# A helical minibinder on the surface of DinB

The starting design was an 82-residue minibinder that laid its first helix against the damage-inducible protein DinB from Bacillaceae.

Target sequence: MFTTVNDFVQEWKREAATTQKVLDALTDESLKQEVAPDMYSIGSVAWHITGSSYYFPAQLGIMFEAPDLRKDAPASAAEISETYKSVSDRLSEAVSEQVTDERMNEMVNLFGMDMPVQAVFRLLIQHQAHHRGQLTVLMRQAGVRVPGVYGPSKEEWEAMNAQKS

Starting design: SRRRRSRRLRQLEFFFFFFSFNASRRFRRRFRRLFRRFLEGSGDDGDPEKSREAARELRRFLRDFFEDGDDPFFRFLLRLLR

A model of the two together, with the target as the first chain:
């Protein structure tokens, strides 16, 4: 539960930095990796994560400048990574500027369900974490190096053990 | 009112974003095209007739896509376009 705006902003910055690390590891070739034929891919999941950082706040009336997120995922991994950096930074700025602690308990309607603003912020982070998990699995399937998320990756663990030898 | 119209448009964009993620490229392309026309007619300097025409086409497109018209979530979306 987010009691204050600052609690959300601090958690968002940590979560966004973790997501950024994962997106920075993508390559243009890796974007094509599908979970199954004609189903979502690294590119579409990465773009969906990026778009959620804009569209969830928009439900709360929290608006900021962003490139066209309605288009299909770009073919450039760098474009996705740079867009996420811009959108995620602007989200924290917009929330800090536009949302008061009192508003955190204001009720809004999301998909026909009434919930407080703080719950929408929690859902934004949980939704991102969910899709980030899908992304790291797809990255393994594509042979892309996967950085640690909530703990060291296999590669990071191996690097630490190699130093002990 | 402008505020009510703006909230509805944001809900429709969120629906497109969230629920079309697993949809085919054809569905997303057609929805995006129709939604853009709806937005163009809905602005302060837009053509209301164009907006109404786009809304009718969006409702038809959604009905054709959801062969079962009894889905409560689908009916919620149709109300957003009224």
């Amino acid at each position: 539960m987010f009691t204050t705006v600052n609690d959300f902003v601090q958690e968002w910055k940590r979560e966004a930095a973790t997501t950024q690390k994962v997106l920075d590891a993508l390559t243009d070739e890796s974007l094509k990796q599908e979970v199954a034929p004609d189903m979502y891919s690294i590119g579409s999941v990465a773009w969906h994560i990026t778009g959620s950082s804009y569209y969830f706040p928009a439900q709360l009336g929290i608006m900021f400048e962003a490139p066209d997120l309605r288009k299909d995922a770009p073919a450039s991994a760098a474009e996705i990574s740079e867009t996420y950096k811009s959108v995620s930074d602007r989200l924290s700025e917009a929330v800090s500027e536009q949302v008061t602690d009192e508003r955190m308990n204001e009720m809004v309607n999301l998909f026909g369900m009434d919930m407080p603003v703080q719950a929408v912020f929690r859902l934004l982070i949980q939704h991102q974490a969910h899709h980030r998990g899908q992304l790291t699995v797809l990255m393994r399937q594509a042979g892309v190096r996967v950085p640690g998320v909530y703990g060291p990756s296999k590669e990071e663990w191996e690097a630490m053990n190699a130093q002990k030898s | 009112s402008r505020r009510r119209r703006s909230r509805r448009l944001r809900q429709l964009e969120f629906f497109f974003f969230f629920f079309s993620f697993n949809a085919s490229r054809r569905f997303r392309r057609r929805f995006r095209r129709l939604f853009r026309r709806f937005l163009e007619g809905s602005g302060d300097d837009g053509d209301p007739e164009k907006s109404r025409e786009a809304a009718r086409e969006l409702r038809r497109f959604l009905r054709d896509f959801f062969e079962d018209g009894d889905d409560p979530f689908f009916r919620f979306l149709l109300r957003l376009l009224r």

The binder's Phe14 sat among the target's Tyr55, Phe56, Gln59, Leu110 and Phe111, while its Phe17 covered a helical stretch running from His48 to Tyr55. Just beyond the first helix, the binder's Phe21 nestled among the target's Tyr40, Ser44, Val45, His48 and His131. At the margin, its Glu13 formed a salt bridge with the target's Arg70, and arginines from its second helix paired with the target's Asp72.

All structures and changes in binding described here were computed, and none was observed in an experiment. Each mutant was built on, and compared with, the best design up to that point, called the reference.

## Along the first helix

Glutamate in place of Phe18 was predicted to strengthen binding. The phenylalanine had rested against the target's Phe111 and His127. Glutamate gave up Phe111, stayed against His127, and formed hydrogen bonds with both His127 and His48. Histidine rings can donate hydrogen bonds to a carboxylate, so this patch probably suited a polar partner better than a purely hydrophobic one. The mutant became the reference.

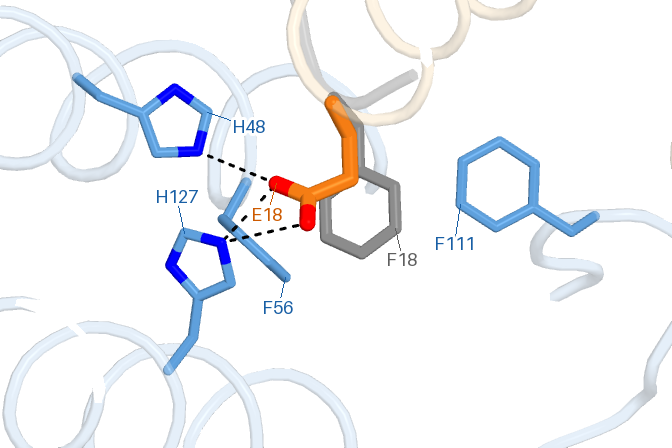
Glutamate in place of Phe18, with the old side chain in gray, the new one in orange, and the target's His48, Phe56, Phe111 and His127 in blue. Dashes in these pictures mark polar contacts in a single prediction; the text follows the consensus of the predictions, so the two can differ.

Alanine in place of Gln11 left predicted binding essentially unchanged. Glutamine had only grazed the target's Gln59 and Asn109, and alanine still brushed Gln59. The longer side chain apparently contributed little, and the mutation was not kept.

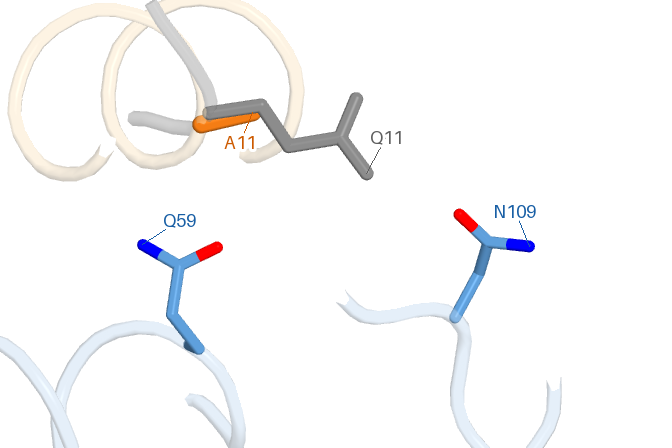
Alanine in place of Gln11, beside the target's Gln59 and Asn109.

## Around the target's His48

A double mutant, with histidine in place of Phe17 and leucine in place of Phe21, scored about level with the reference. His17 preserved the ring contacts with the target's His48, Gly51, Ser52 and Tyr55, and added hydrogen bonds to Ser52 and the nearby backbone. Leu21 kept most of the phenylalanine's neighbors but lost the target's His131. A gain at one position may have offset a loss at the other, or both may have been neutral. Neither mutation was carried forward.

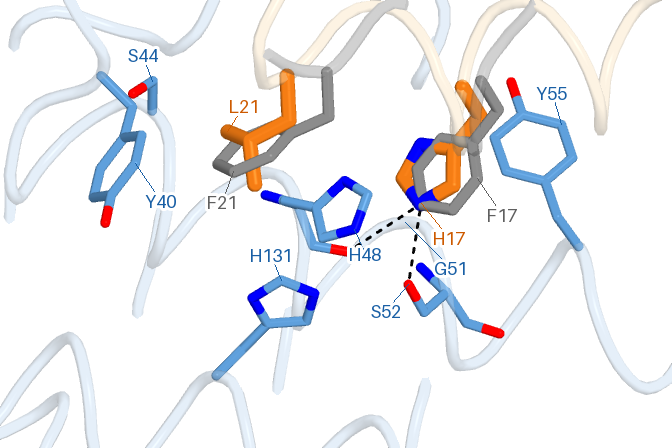
Histidine in place of Phe17 and leucine in place of Phe21, with the target's Tyr40, His48, Ser52, Tyr55 and His131.

Tyrosine in place of Phe17 was predicted to weaken binding. The ring no longer lay against the target's His48 and Ser52, reaching instead to Leu69 and Arg70 and hydrogen bonding to their backbone. The added hydroxyl seemed to draw it out of its seat, at a cost the new bonds did not repay.

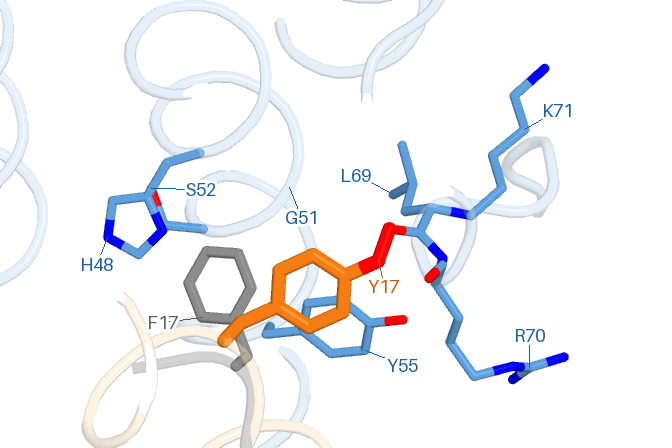
Tyrosine in place of Phe17, among the target's His48, Ser52, Tyr55, Leu69 and Arg70.

## The flanks of the interface

Leucine in place of Phe76, in the binder's fourth helix, made no appreciable difference to predicted binding. Phenylalanine had touched the target's Phe111 and Gly112, whereas leucine met only Phe111. A smaller hydrophobic side chain appeared sufficient here, but the reference retained Phe76.

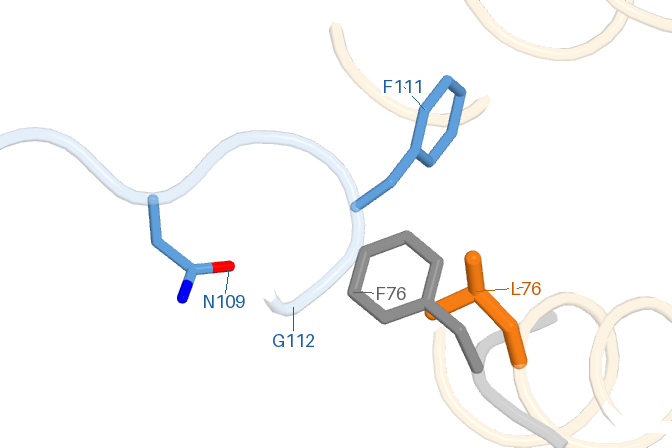
Leucine in place of Phe76, near the target's Phe111 and Gly112.

With tyrosine in place of Phe21, the design scored below the reference. The ring remained against the target's Tyr40, His48 and His131 but lost Ser44 and Val45. Its hydroxyl found no hydrogen-bond partner on the target, suggesting that the pocket poorly accommodated a longer, polar-tipped ring.

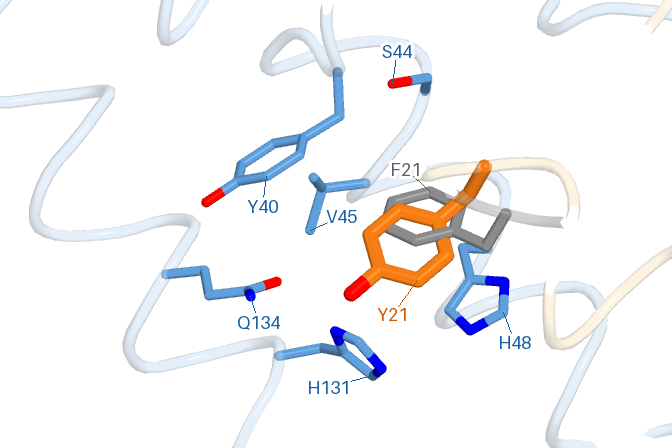
Tyrosine in place of Phe21, among the target's Tyr40, Ser44, Val45, His48 and His131.

Phenylalanine in place of Arg10, in the first helix, weakened predicted binding. Contact with the target's Met63 survived, as did a hydrogen bond from the binder's backbone to Gln59. However, arginine had also donated a hydrogen bond to the backbone of the target's Ala58. Phenylalanine could not do so, which plausibly accounted for the loss.

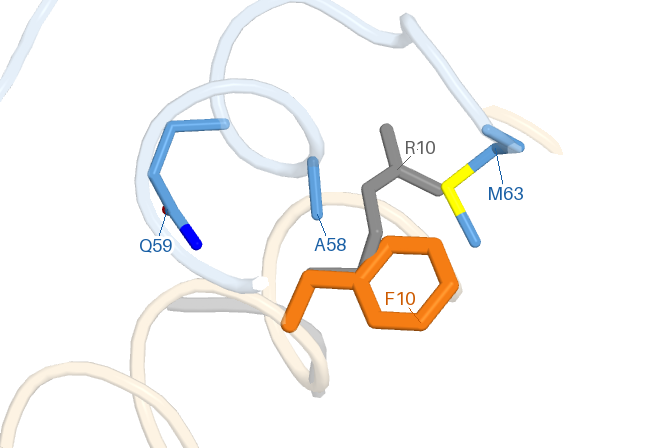
Phenylalanine in place of Arg10, beside the target's Ala58, Gln59 and Met63.

For lysine in place of Arg25, in the second helix, the prediction was little change in binding. A salt bridge with the target's Asp38 gave way to one with Glu34. Either positive side chain could apparently find an acidic partner, and arginine stayed.

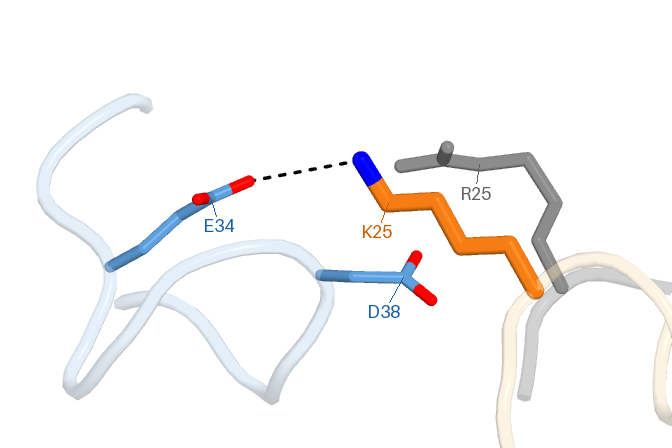
Lysine in place of Arg25, with the target's Glu34 and Asp38.

## The target's Tyr55, Phe111 and Arg70

Tryptophan in place of Phe16, in the first helix, scored above the reference. Phenylalanine had made no lasting contact with the target, but the larger indole reached Tyr55 and Arg70. A broad aromatic surface suits both a neighboring ring and an arginine side chain, and this extra reach was the likely benefit. The binder's Arg29 also gained a salt bridge with the target's Asp72, and its Arg32 settled against Arg70. The new reference carried Trp16 and Glu18.

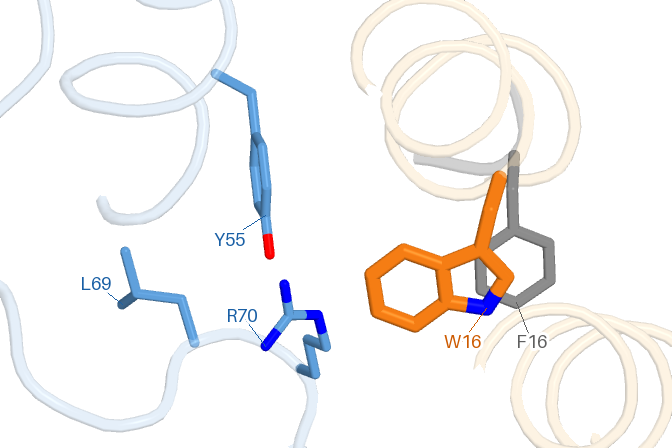
Tryptophan in place of Phe16, beside the target's Tyr55, Leu69 and Arg70.

Asparagine in place of Phe17 was predicted to weaken binding. It hydrogen bonded to the target's Ser52 and still touched Tyr55, but no longer covered His48, Gly51 and Ser52. The binder's Glu18 also traded its hydrogen bond with the target's His48 for one with Ser52. Taken with the histidine and tyrosine mutants, this suggested that a well-seated ring mattered more than added hydrogen bonds.

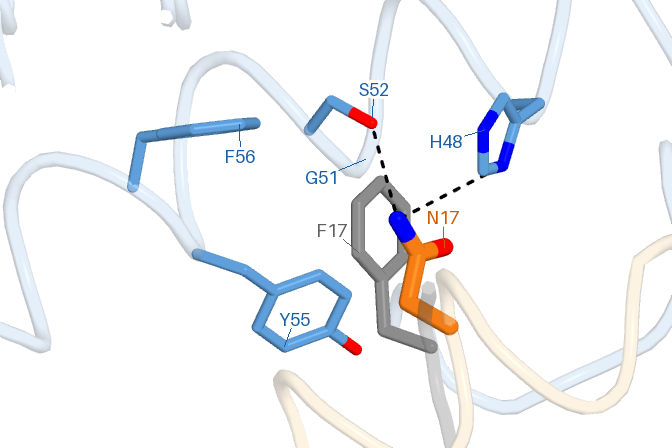
Asparagine in place of Phe17, with the target's His48, Gly51, Ser52 and Tyr55.

Leucine in place of Phe19 scored far below the reference. Both side chains leaned on the target's Phe111, and although the binder's Arg29 lost its bridge to the target's Asp72, that also happened in less damaging mutants. The contacts therefore did not explain the size of the drop. The aromatic ring may have been a better match for Phe111, or may have supported the binder's own fold.

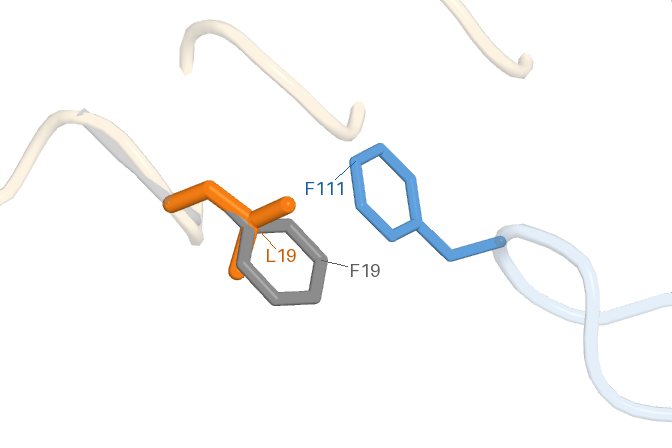
Leucine in place of Phe19, next to the target's Phe111.

## The rim at Arg70

Tyrosine in place of Trp16 lowered the predicted binding strength. The smaller ring lost the target's Tyr55 and only skimmed Arg70. The binder's Arg32 also let go of Arg70, and its Arg29 of the target's Asp72. As with the original phenylalanine, a single ring seemed too small to span this site.

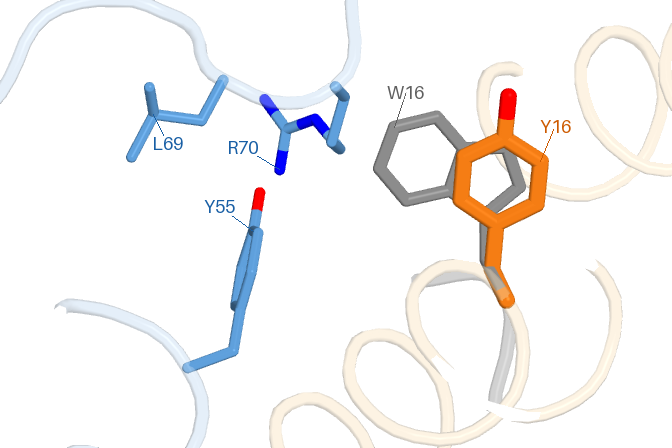
Tyrosine in place of Trp16, near the target's Tyr55, Leu69 and Arg70.

The mutant with aspartate in place of Trp16 also scored below the reference. Although opposite in charge to the target's Arg70, the short side chain made no persistent contact with the target, and the indole's hold on Tyr55 and Arg70 was gone. Reach and surface area appeared to matter more here than charge.

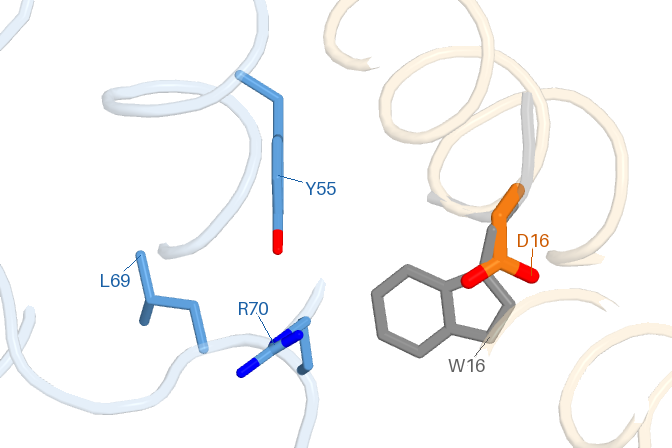
Aspartate in place of Trp16, with the target's Tyr55, Leu69 and Arg70.

Glutamine in place of Glu13 was predicted to weaken binding. Glutamate had lain against the target's Tyr55 and formed a salt bridge with Arg70, whereas the neutral amide made only glancing contact with Arg70. The binder's Arg29 and Arg32 lost contacts along the same target loop. Since the two side chains are nearly the same size, the missing charge was the probable cause.

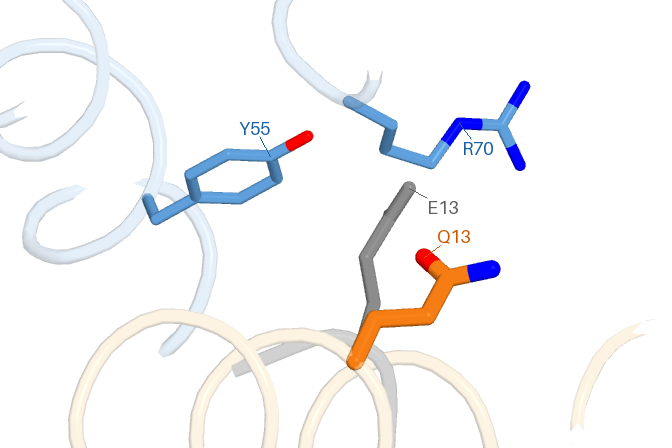
Glutamine in place of Glu13, beside the target's Tyr55 and Arg70.

Together, glutamate in place of Arg36 and methionine in place of Phe73 were predicted to strengthen binding. In the second helix, Arg36 had hovered near the target's like-charged Arg70, and glutamate formed a salt bridge with it. In the fourth helix, methionine maintained the contact that phenylalanine had made with the target's Phe111. The charge reversal offered a plausible explanation, but neither mutation was tested alone, so the gain belonged to the pair. Both were kept.

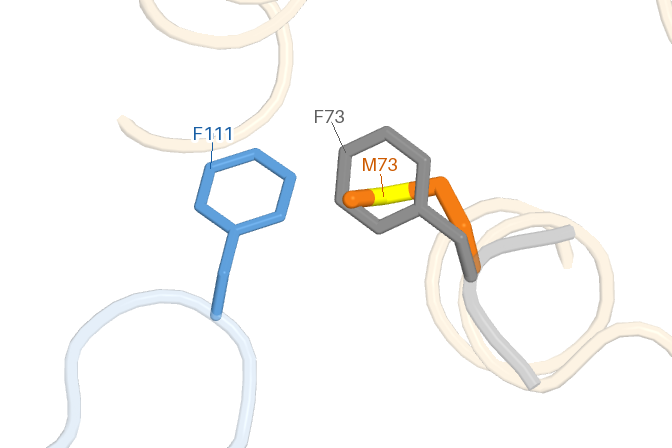
Methionine in place of Phe73, next to the target's Phe111.

## The complete interface

That double mutant was the best design overall. It differed from the starting design by Trp16, Glu18, Glu36 and Met73, scored far above it, and had a confidently predicted interface.

Final design: SRRRRSRRLRQLEFFWFEFSFNASRRFRRRFRRLFERFLEGSGDDGDPEKSREAARELRRFLRDFFEDGDDPMFRFLLRLLR

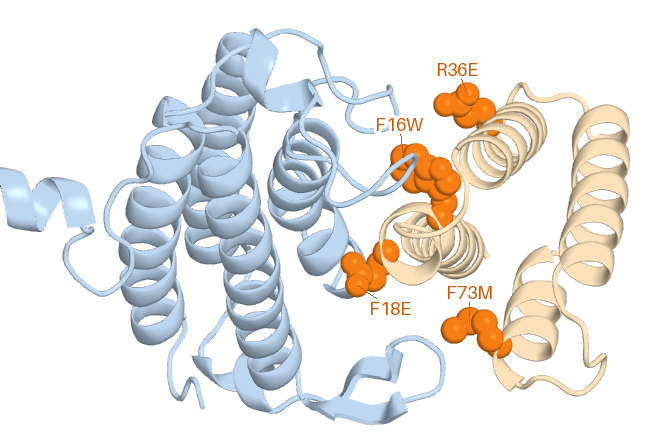
The final complex, with the target in pale blue, the binder in pale orange, and the side chains that differ from the start as orange spheres.

The predictions favored an aromatic core bordered by well-placed polar groups. The binder's Phe14, never varied, lay between the target's Tyr55 and Phe111. Positions 17 and 21 suited phenylalanine, with histidine and leucine tolerated as a pair. Position 19 strongly preferred phenylalanine to leucine, and position 16 did best with tryptophan, which reached the target's Tyr55 and Arg70.

Among the polar sites, the predictions favored glutamate at binder position 18 for the target's His48 and His127, and arginine at 10 for the backbone of Ala58. The target's Arg70 called for glutamate at 13 and perhaps at 36. Binder positions 11, 25 and 76 tolerated the substitutions tried. The changes to avoid were tyrosine at 17 or 21, asparagine at 17, smaller side chains at 16 or 19, and loss of the hydrogen-bonding side chain at 10 or the negative charge at 13.